# Minibinder mutations against a Rhodothermales zinc-finger domain-containing protein

The site on this Rhodothermales zinc-finger domain-containing protein posed a mixed chemical problem. A binder had to cover a helical face of leucine, valine and alanine while accommodating the positive charges along its edge and an acidic, polar stretch beside it.

Target sequence: MTLTPDVLRLLVAKALASRPDEMSCGECDARLDRFAEISLAGRDAADALPLVEEHLEGCPGCREEFEALMDVLRAAEREGQPWWRRLLARRG

Starting binder: SPEMIEAIVPILIPAVPILRKDLSPATIRKVKKRVLEEVNKAGISEMTEKKVDKVINGIVEIIRAQNQ

A model of the two together, with the target as the first chain:
């Protein structure tokens, strides 16, 4: 798909029609630890935090951050470390 | 509204070549800030920061798909 003015119009129209409850990057980041916790527990994170899931589908920066977080947590789990300690260390 | 869409598109056009050259998080953040500034200067209050985020993220995804 080429970035023509028609494609730009479509992106703008979609954004103007978006719901008021759509999440910013900052709001997503604030909830990312919990989204990861639910995912690591084998539960359906998309069902529990659907606005985070929607944001991650549309935001490459936040999606990359989530994937990096999951890599760290899965490595900690494989080494027998409590993965929740990694989340606490991440927040400081 | 079609009139609002036509007002926003010219603001986005200069962002496209910038993003084609550099998809770093820092550049994406600068483009989002600049587009929001221009939208606010034009008085388009319906185009909130969240909606600017959505448009720019969409442009980035299209460029990334083309670069595979």
């Amino acid at each position: 798909m080429t970035l023509t003015p028609d494609v730009l119009r479509l992106l703008v129209a979609k954004a103007l029609a978006s719901r008021p409850d759509e999440m910013s990057c900052g709001e997503c980041d604030a909830r990312l630890d919990r989204f990861a916790e639910i995912s690591l527990a084998g539960r359906d994170a998309a069902d529990a935090l659907p606005l985070v899931e929607e944001h991650l589908e549309g935001c490459p920066g936040c999606r990359e951050e989530f994937e990096a977080l999951m890599d760290v947590l899965r490595a900690a789990e494989r080494e027998g470390q409590p993965w929740w300690r990694r989340l606490l260390a991440r927040r400081g | 509204s079609p009139e609002m869409i036509e007002a926003i598109v010219p603001i986005l056009i200069p962002a496209v070549p910038i993003l084609r050259k550099d998809l770093s998080p820092a550049t994406i953040r600068k483009v989002k800030k600049r587009v929001l500034e221009e939208v606010n200067k034009a008085g388009i209050s319906e185009m909130t920061e969240k909606k600017v985020d959505k448009v720019i993220n969409g442009i980035v995804e299209i460029i990334r798909a083309q670069n595979q």

The starting binder, a three-helix protein of 68 residues, met the target mainly through helices 1 and 3. Each variant was built on and compared with the baseline, the best design up to that point. All structures and binding effects here, however plausible, were computed rather than measured.

## Valine 60 to tyrosine

The modelled interaction was essentially unchanged, and the baseline stayed. Both side chains rested against target Pro60 from helix 3, so the larger ring apparently found nothing more to grip.

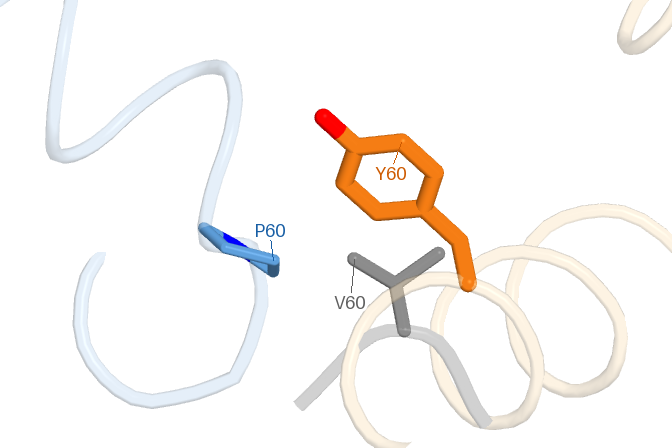
Valine 60 (gray, old) to tyrosine (orange, new), beside target Pro60 (blue). These views use one predicted model apiece and draw its polar contacts as dashes; only those that persist from model to model count as bonds in the text.

## Glutamate 6 to aspartate, lysine 33 to arginine, asparagine 40 to glutamine, glycine 58 to glutamate

The predicted effect was neutral, and none of these mutations was kept. Binder Glu58 gained a salt bridge to target Lys14, but binder Lys54 lost one to target Glu22, perhaps an even trade. Asp6 preserved the bridge to target Arg9, while positions 33 and 40 made no lasting contact.

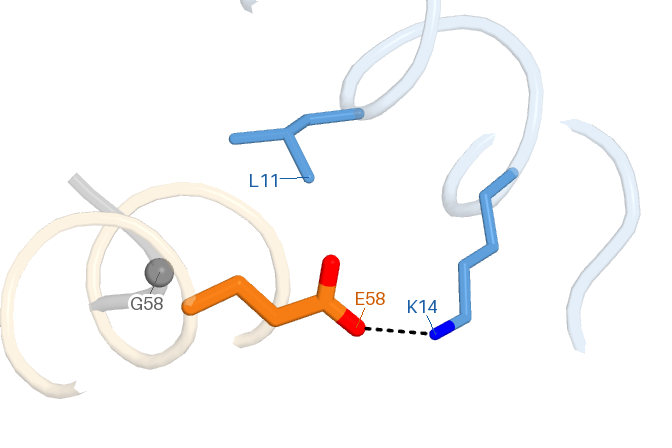
Glycine 58 to glutamate, with target Leu11 and Lys14.

## Isoleucine 5 to threonine, leucine 12 to glutamine, isoleucine 13 to arginine, valine 55 to alanine

This variant was a far poorer predicted binder and could not be placed reliably. Binder Ile5 had covered target Arg9, Val12 and Ala13, and binder Val55 had covered Leu11 and Val12. Making helix 1 more polar while shrinking position 55 probably undermined the hydrophobic face.

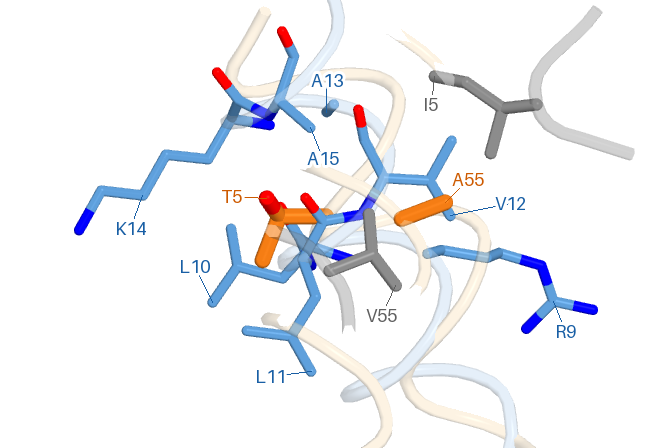
Isoleucine 5 to threonine and valine 55 to alanine, overlaid on the baseline pose, with target Arg9 through Ala15.

## Arginine 64 to lysine

Predicted binding held level, leaving the baseline in place. Binder Arg64 had touched target Pro60 and paired with target Glu64. Lysine maintained neither contact, suggesting that this salt bridge near the end of helix 3 contributed little.

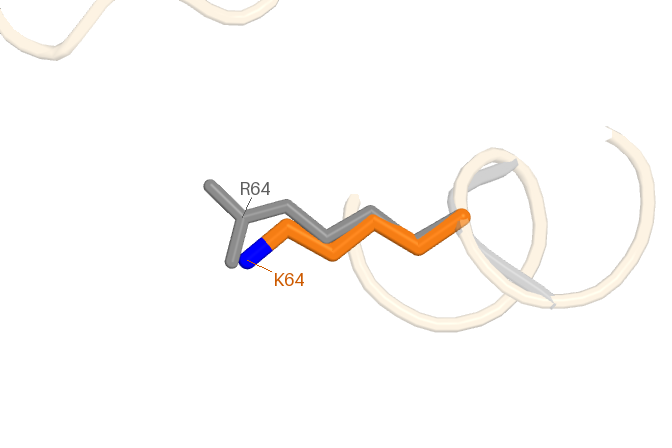
Arginine 64 to lysine, with the old binder overlaid on the new pose and no target residue near enough to draw.

## Isoleucine 8 to tryptophan, valine 55 to phenylalanine, isoleucine 59 to tryptophan, valine 60 to tryptophan

The modelled interface deteriorated, and no dependable binding arrangement emerged. The original side chains had fitted against target Leu3, Leu8, Leu11, Val12 and Pro60. Four aromatic replacements, although hydrophobic, may have been too bulky together.

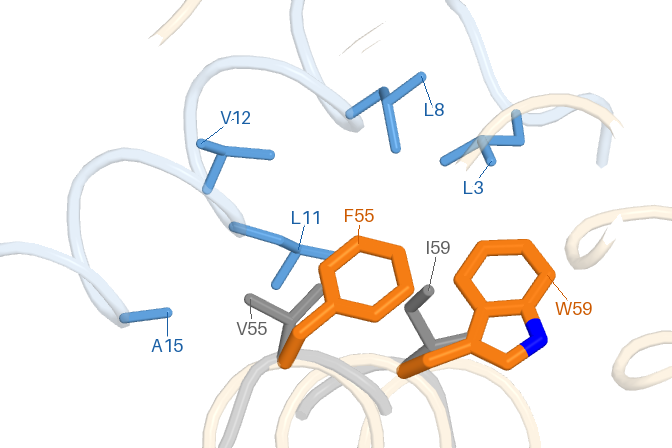
Valine 55 to phenylalanine and isoleucine 59 to tryptophan, with target Leu3, Leu8, Leu11, Val12 and Ala15.

## Aspartate 53 to lysine, valine 55 to arginine, isoleucine 59 to threonine, glutamine 66 to valine

The predicted effect was strongly negative, leaving the binder's placement uncertain. Its Val55 and Ile59 had faced the target's leucine-rich patch, where burying charged or polar groups would probably be costly. Valine also lacked the amide of binder Gln66, which had hydrogen-bonded to the target's Met1 backbone.

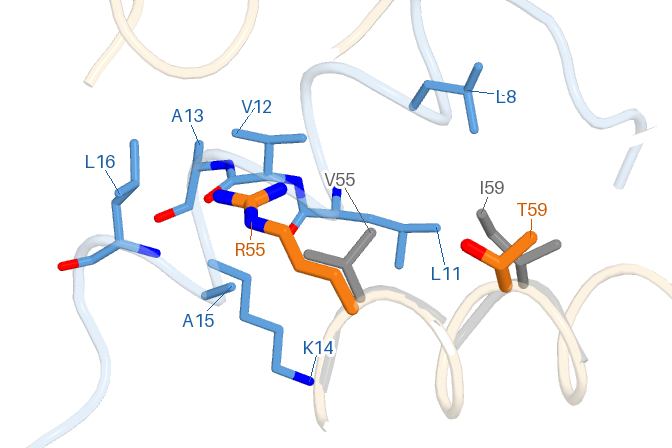
Valine 55 to arginine and isoleucine 59 to threonine, overlaid on the baseline pose near target Leu8, Leu11 and Val12.

## Lysine 50 to alanine

The modelled interaction got much stronger, and this variant became the baseline. On helix 3, Lys50 had touched target Ser24, hydrogen-bonded to the Glu22 backbone and formed a salt bridge with Glu27. Alanine kept only Ser24, which binder Glu49 now also met. Immobilizing the lysine and stripping away its water may have cost more than its polar contacts repaid.

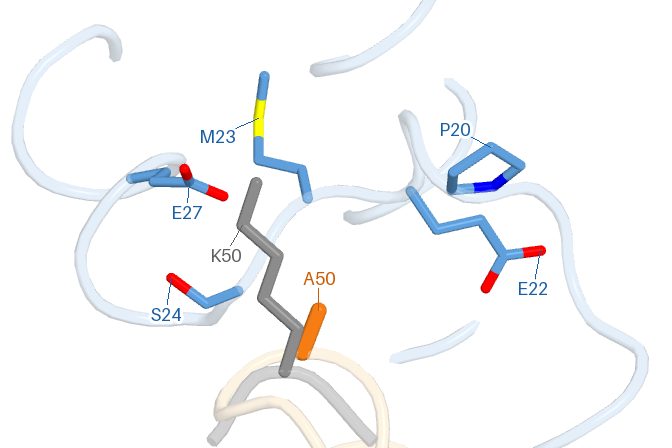
Lysine 50 to alanine, with target Pro20, Glu22, Met23, Ser24 and Glu27.

## Glutamate 46 to tryptophan, glutamate 49 to tyrosine, lysine 51 to leucine, asparagine 57 to leucine

These mutations gave a much poorer predicted binder with no well-defined pose. Binder Lys51 had lain against target Ala15 and Leu16, and binder Glu49 against Ser24, while the other two only grazed the target. More hydrophobic replacements apparently did not reproduce that fit.

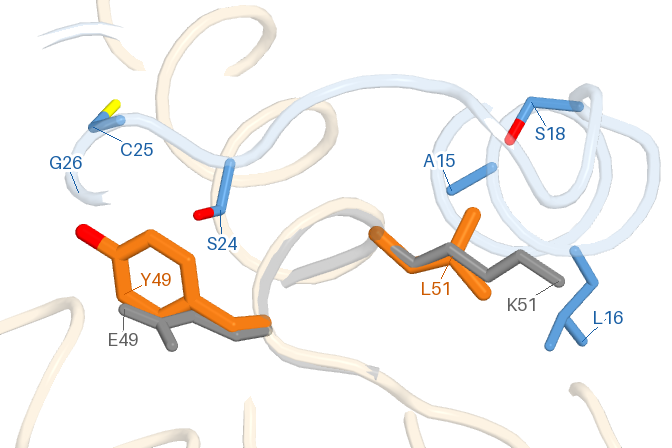
Lysine 51 to leucine and glutamate 49 to tyrosine, overlaid on the baseline pose near target Ala15, Leu16 and Ser24.

## Isoleucine 8 to valine, leucine 12 to proline, lysine 54 to asparagine

The modelled interaction got far weaker, and its geometry became unreliable. Binder Ile8 had contacted target Val12, and binder Lys54 had paired with target Glu22. Shorter side chains may have fallen short of these partners, and proline probably disrupted helix 1.

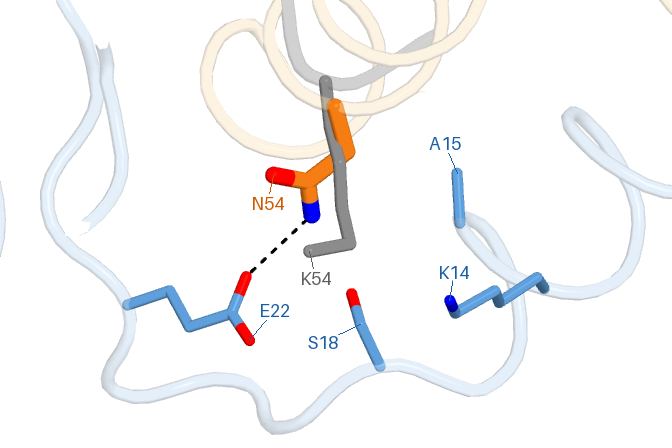
Lysine 54 to asparagine, with target Lys14, Ala15, Ser18 and Glu22.

## Proline 2 to lysine, lysine 30 to isoleucine, alanine 50 to lysine, asparagine 57 to aspartate

The predicted effect was negative. The restored Lys50 again paired with target Glu27, and binder Asp57 took over the hydrogen bond from binder Asp53 to the target's Cys25 backbone. Positions 2 and 30 stayed off the interface. Given the earlier single mutation, Lys50 was the likeliest cause.

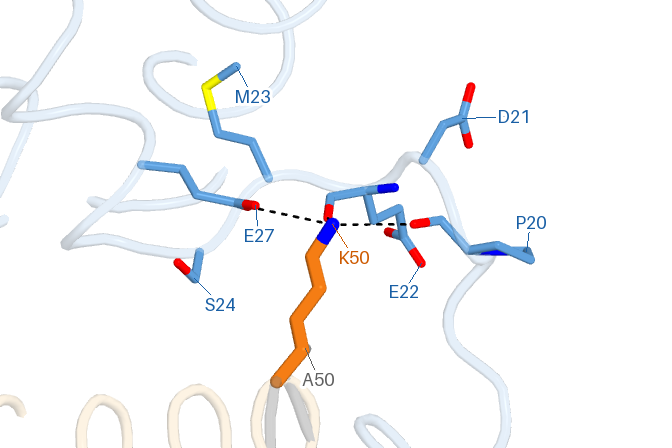
Alanine 50 to lysine, with the old binder overlaid on the new pose near target Pro20, Glu22 and Glu27.

## Isoleucine 13 to tryptophan, methionine 47 to phenylalanine, arginine 64 to leucine, glutamine 66 to glutamate

The modelled interface improved, and all four mutations entered the baseline. Where binder Ile13 had only brushed target Leu8, tryptophan covered Thr4, Pro5 and Leu8. In a binder loop, Phe47 extended methionine's contact with target Leu16 to Val12 and Ala15. Position 66 shifted its hydrogen bond from the backbone of target Met1 to that of Leu3, while Leu64 had no stable partner. Broader hydrophobic coverage plausibly helped, though no mutation was isolated.

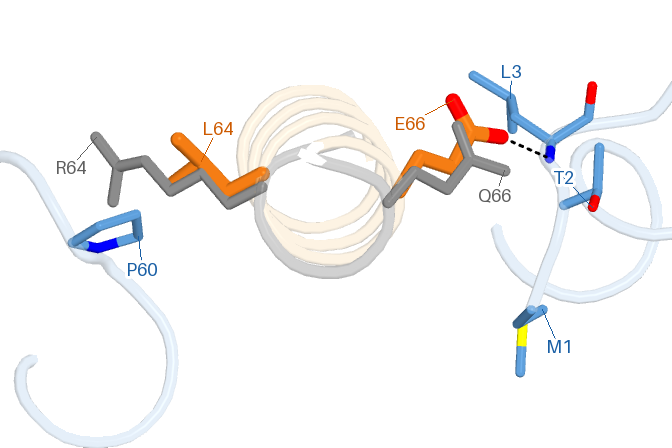
Glutamine 66 to glutamate and arginine 64 to leucine, with target Met1, Thr2, Leu3 and Pro60.

## Glutamate 6 to aspartate, asparagine 40 to glutamine, glutamate 61 to aspartate

This variant was a better predicted binder and became the baseline. Asp6 kept the salt bridge to target Arg9 without the former packing, Asp61 lost contact with target Pro60, and Gln40 remained uninvolved. These contacts did not explain the gain.

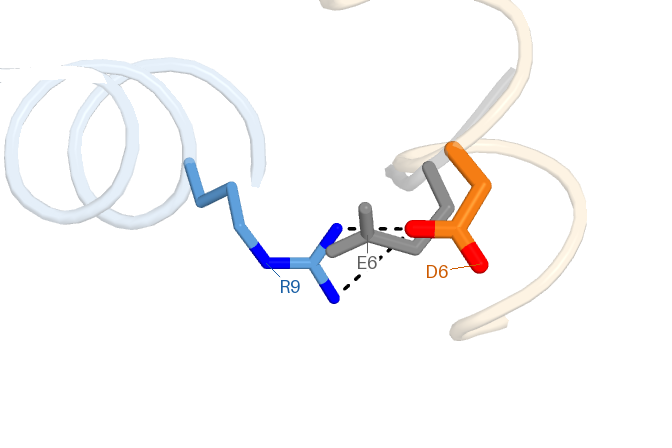
Glutamate 6 to aspartate, beside target Arg9.

## Tryptophan 13 to lysine, alanine 50 to threonine, lysine 54 to tyrosine

The modelled interface deteriorated sharply. Binder Lys13 merely skimmed target Leu8, giving up the tryptophan's broad coverage. Thr50 touched target Glu22 instead of Met23 and Ser24, and Tyr54 lost the salt bridge to that glutamate. Any of these changes could have contributed.

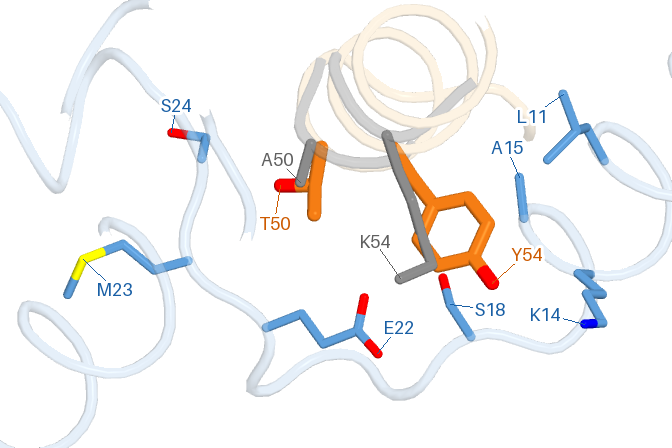
Lysine 54 to tyrosine and alanine 50 to threonine, near target Lys14, Ala15 and Glu22 through Ser24.

## Lysine 32 to tyrosine

This single mutation had a large negative predicted effect. Lys32 had reached from helix 2 to target Cys25, but tyrosine held no contact, and binder Glu49 lost target Ser24. New hydrogen bonds to the target backbone elsewhere did not compensate, suggesting that lysine's flexibility or charge mattered here.

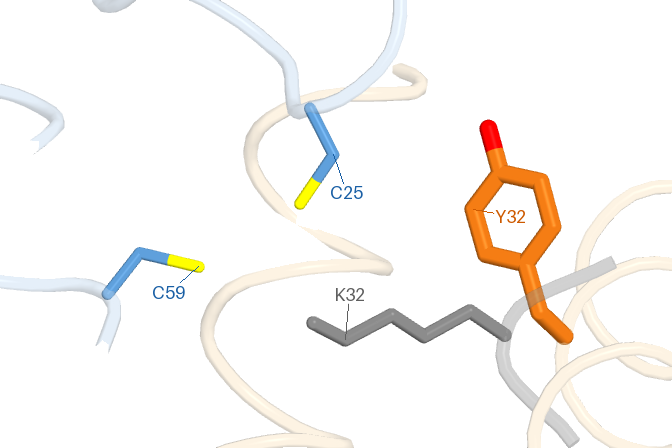
Lysine 32 to tyrosine, with target Cys25 and Cys59.

## Phenylalanine 47 to tyrosine, alanine 50 to lysine, lysine 54 to asparagine, isoleucine 62 to phenylalanine

A far poorer predicted binder resulted, without a trustworthy pose. The variant restored Lys50 and removed the charge that had paired with target Glu22. It also added a hydroxyl at hydrophobic position 47 and bulk where binder Ile62 had met target Met1, Leu3 and Leu11, so several causes were plausible.

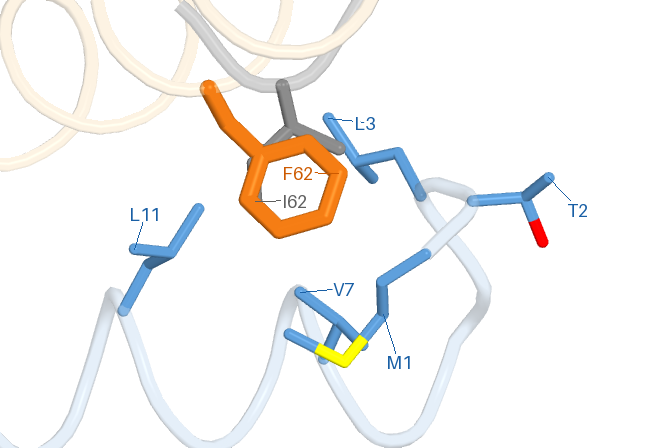
Isoleucine 62 to phenylalanine, with target Met1, Thr2, Leu3, Val7 and Leu11.

## Aspartate 6 to glutamate, alanine 50 to lysine, valine 55 to isoleucine

The modelled interaction became much weaker. Glu6 regained packing against target Arg9, and Lys50 its polar contacts, while Ile55 exchanged target Leu11 for Ala15. Binder Met4 and Val9 lost packing against the target helix. Lys50 was again suspect, and the larger Ile55 may have nudged the helices apart.

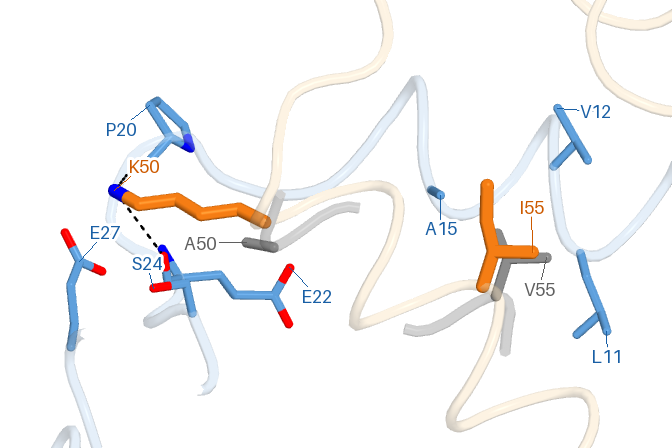
Alanine 50 to lysine and valine 55 to isoleucine, near target Leu11, Val12, Ala15, Glu22 and Glu27.

## Lysine 51 to glycine

The predicted effect was heavily negative. Glycine gave up nearly all of lysine's packing against target Ala15 and Leu16, and binder Phe47 and Lys54 also lost contacts. Lysine's hydrocarbon stem probably served as hydrophobic surface, and glycine may also have loosened helix 3.

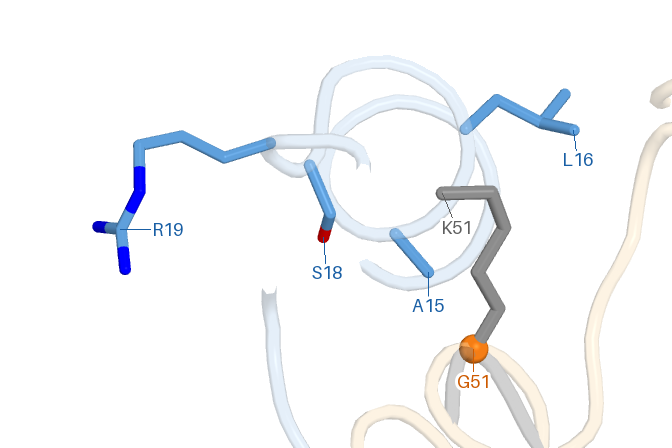
Lysine 51 to glycine, with target Ala15, Leu16, Ser18 and Arg19.

## Lysine 32 to alanine, lysine 51 to phenylalanine, aspartate 53 to methionine

The modelled interface deteriorated greatly, and no convincing complex formed. Binder Lys32 and Asp53 had both contacted target Cys25, the aspartate through a hydrogen bond to its backbone. The replacements probably removed that support, while Phe51 may have fitted poorly against target Ala15 and Leu16.

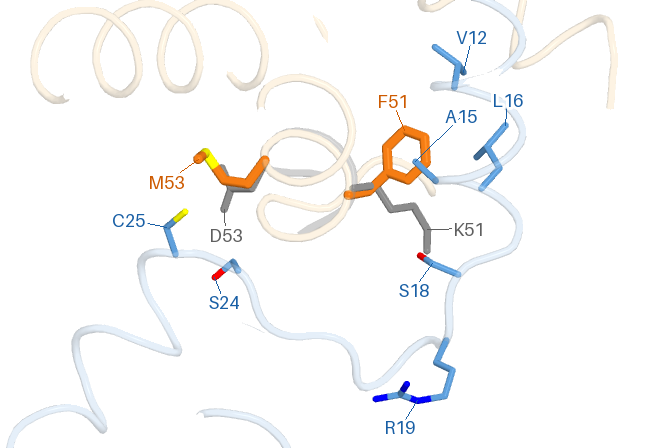
Lysine 51 to phenylalanine and aspartate 53 to methionine, overlaid on the baseline pose near target Ala15, Leu16 and Cys25.

## The resulting design and the target's preferences

The best design carried Asp6, Trp13, Gln40, Phe47, Ala50, Asp61, Leu64 and Glu66. It was a far better predicted binder than the start, with a confidently modelled interface.

Final binder: SPEMIDAIVPILWPAVPILRKDLSPATIRKVKKRVLEEVQKAGISEFTEAKVDKVINGIVDIILAENQ

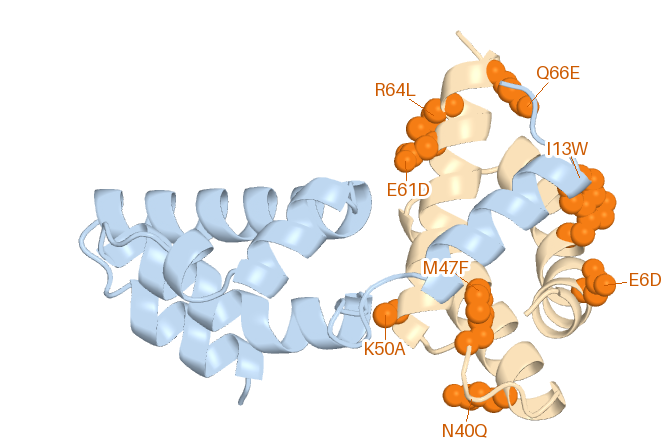
The final complex, with the target pale blue, the binder pale orange and side chains that differ from the start as orange spheres.

The predictions favored aliphatic side chains at binder positions 5, 8, 9, 55, 59 and 62, covering the target's hydrophobic surface from Met1 to Leu16. Aromatic Trp13 and Phe47, introduced together, extended that coverage at either end of the target helix. Around this core, the favored design paired an acid at position 6 with target Arg9 and Lys54 with target Glu22, laid Lys51 over target Ala15 and Leu16, and placed Lys32 and Asp53 at target Cys25.

Single mutations gave the clearest predicted preferences: small alanine over lysine at position 50, lysine over tyrosine at 32, and lysine over glycine at 51. Binder positions 60 and 64 appeared more tolerant. Combined mutations argued against polar groups or several bulky rings in the core, proline within helix 1, and loss of Lys54. The predictions also cautioned against keeping a side chain merely because it formed a salt bridge.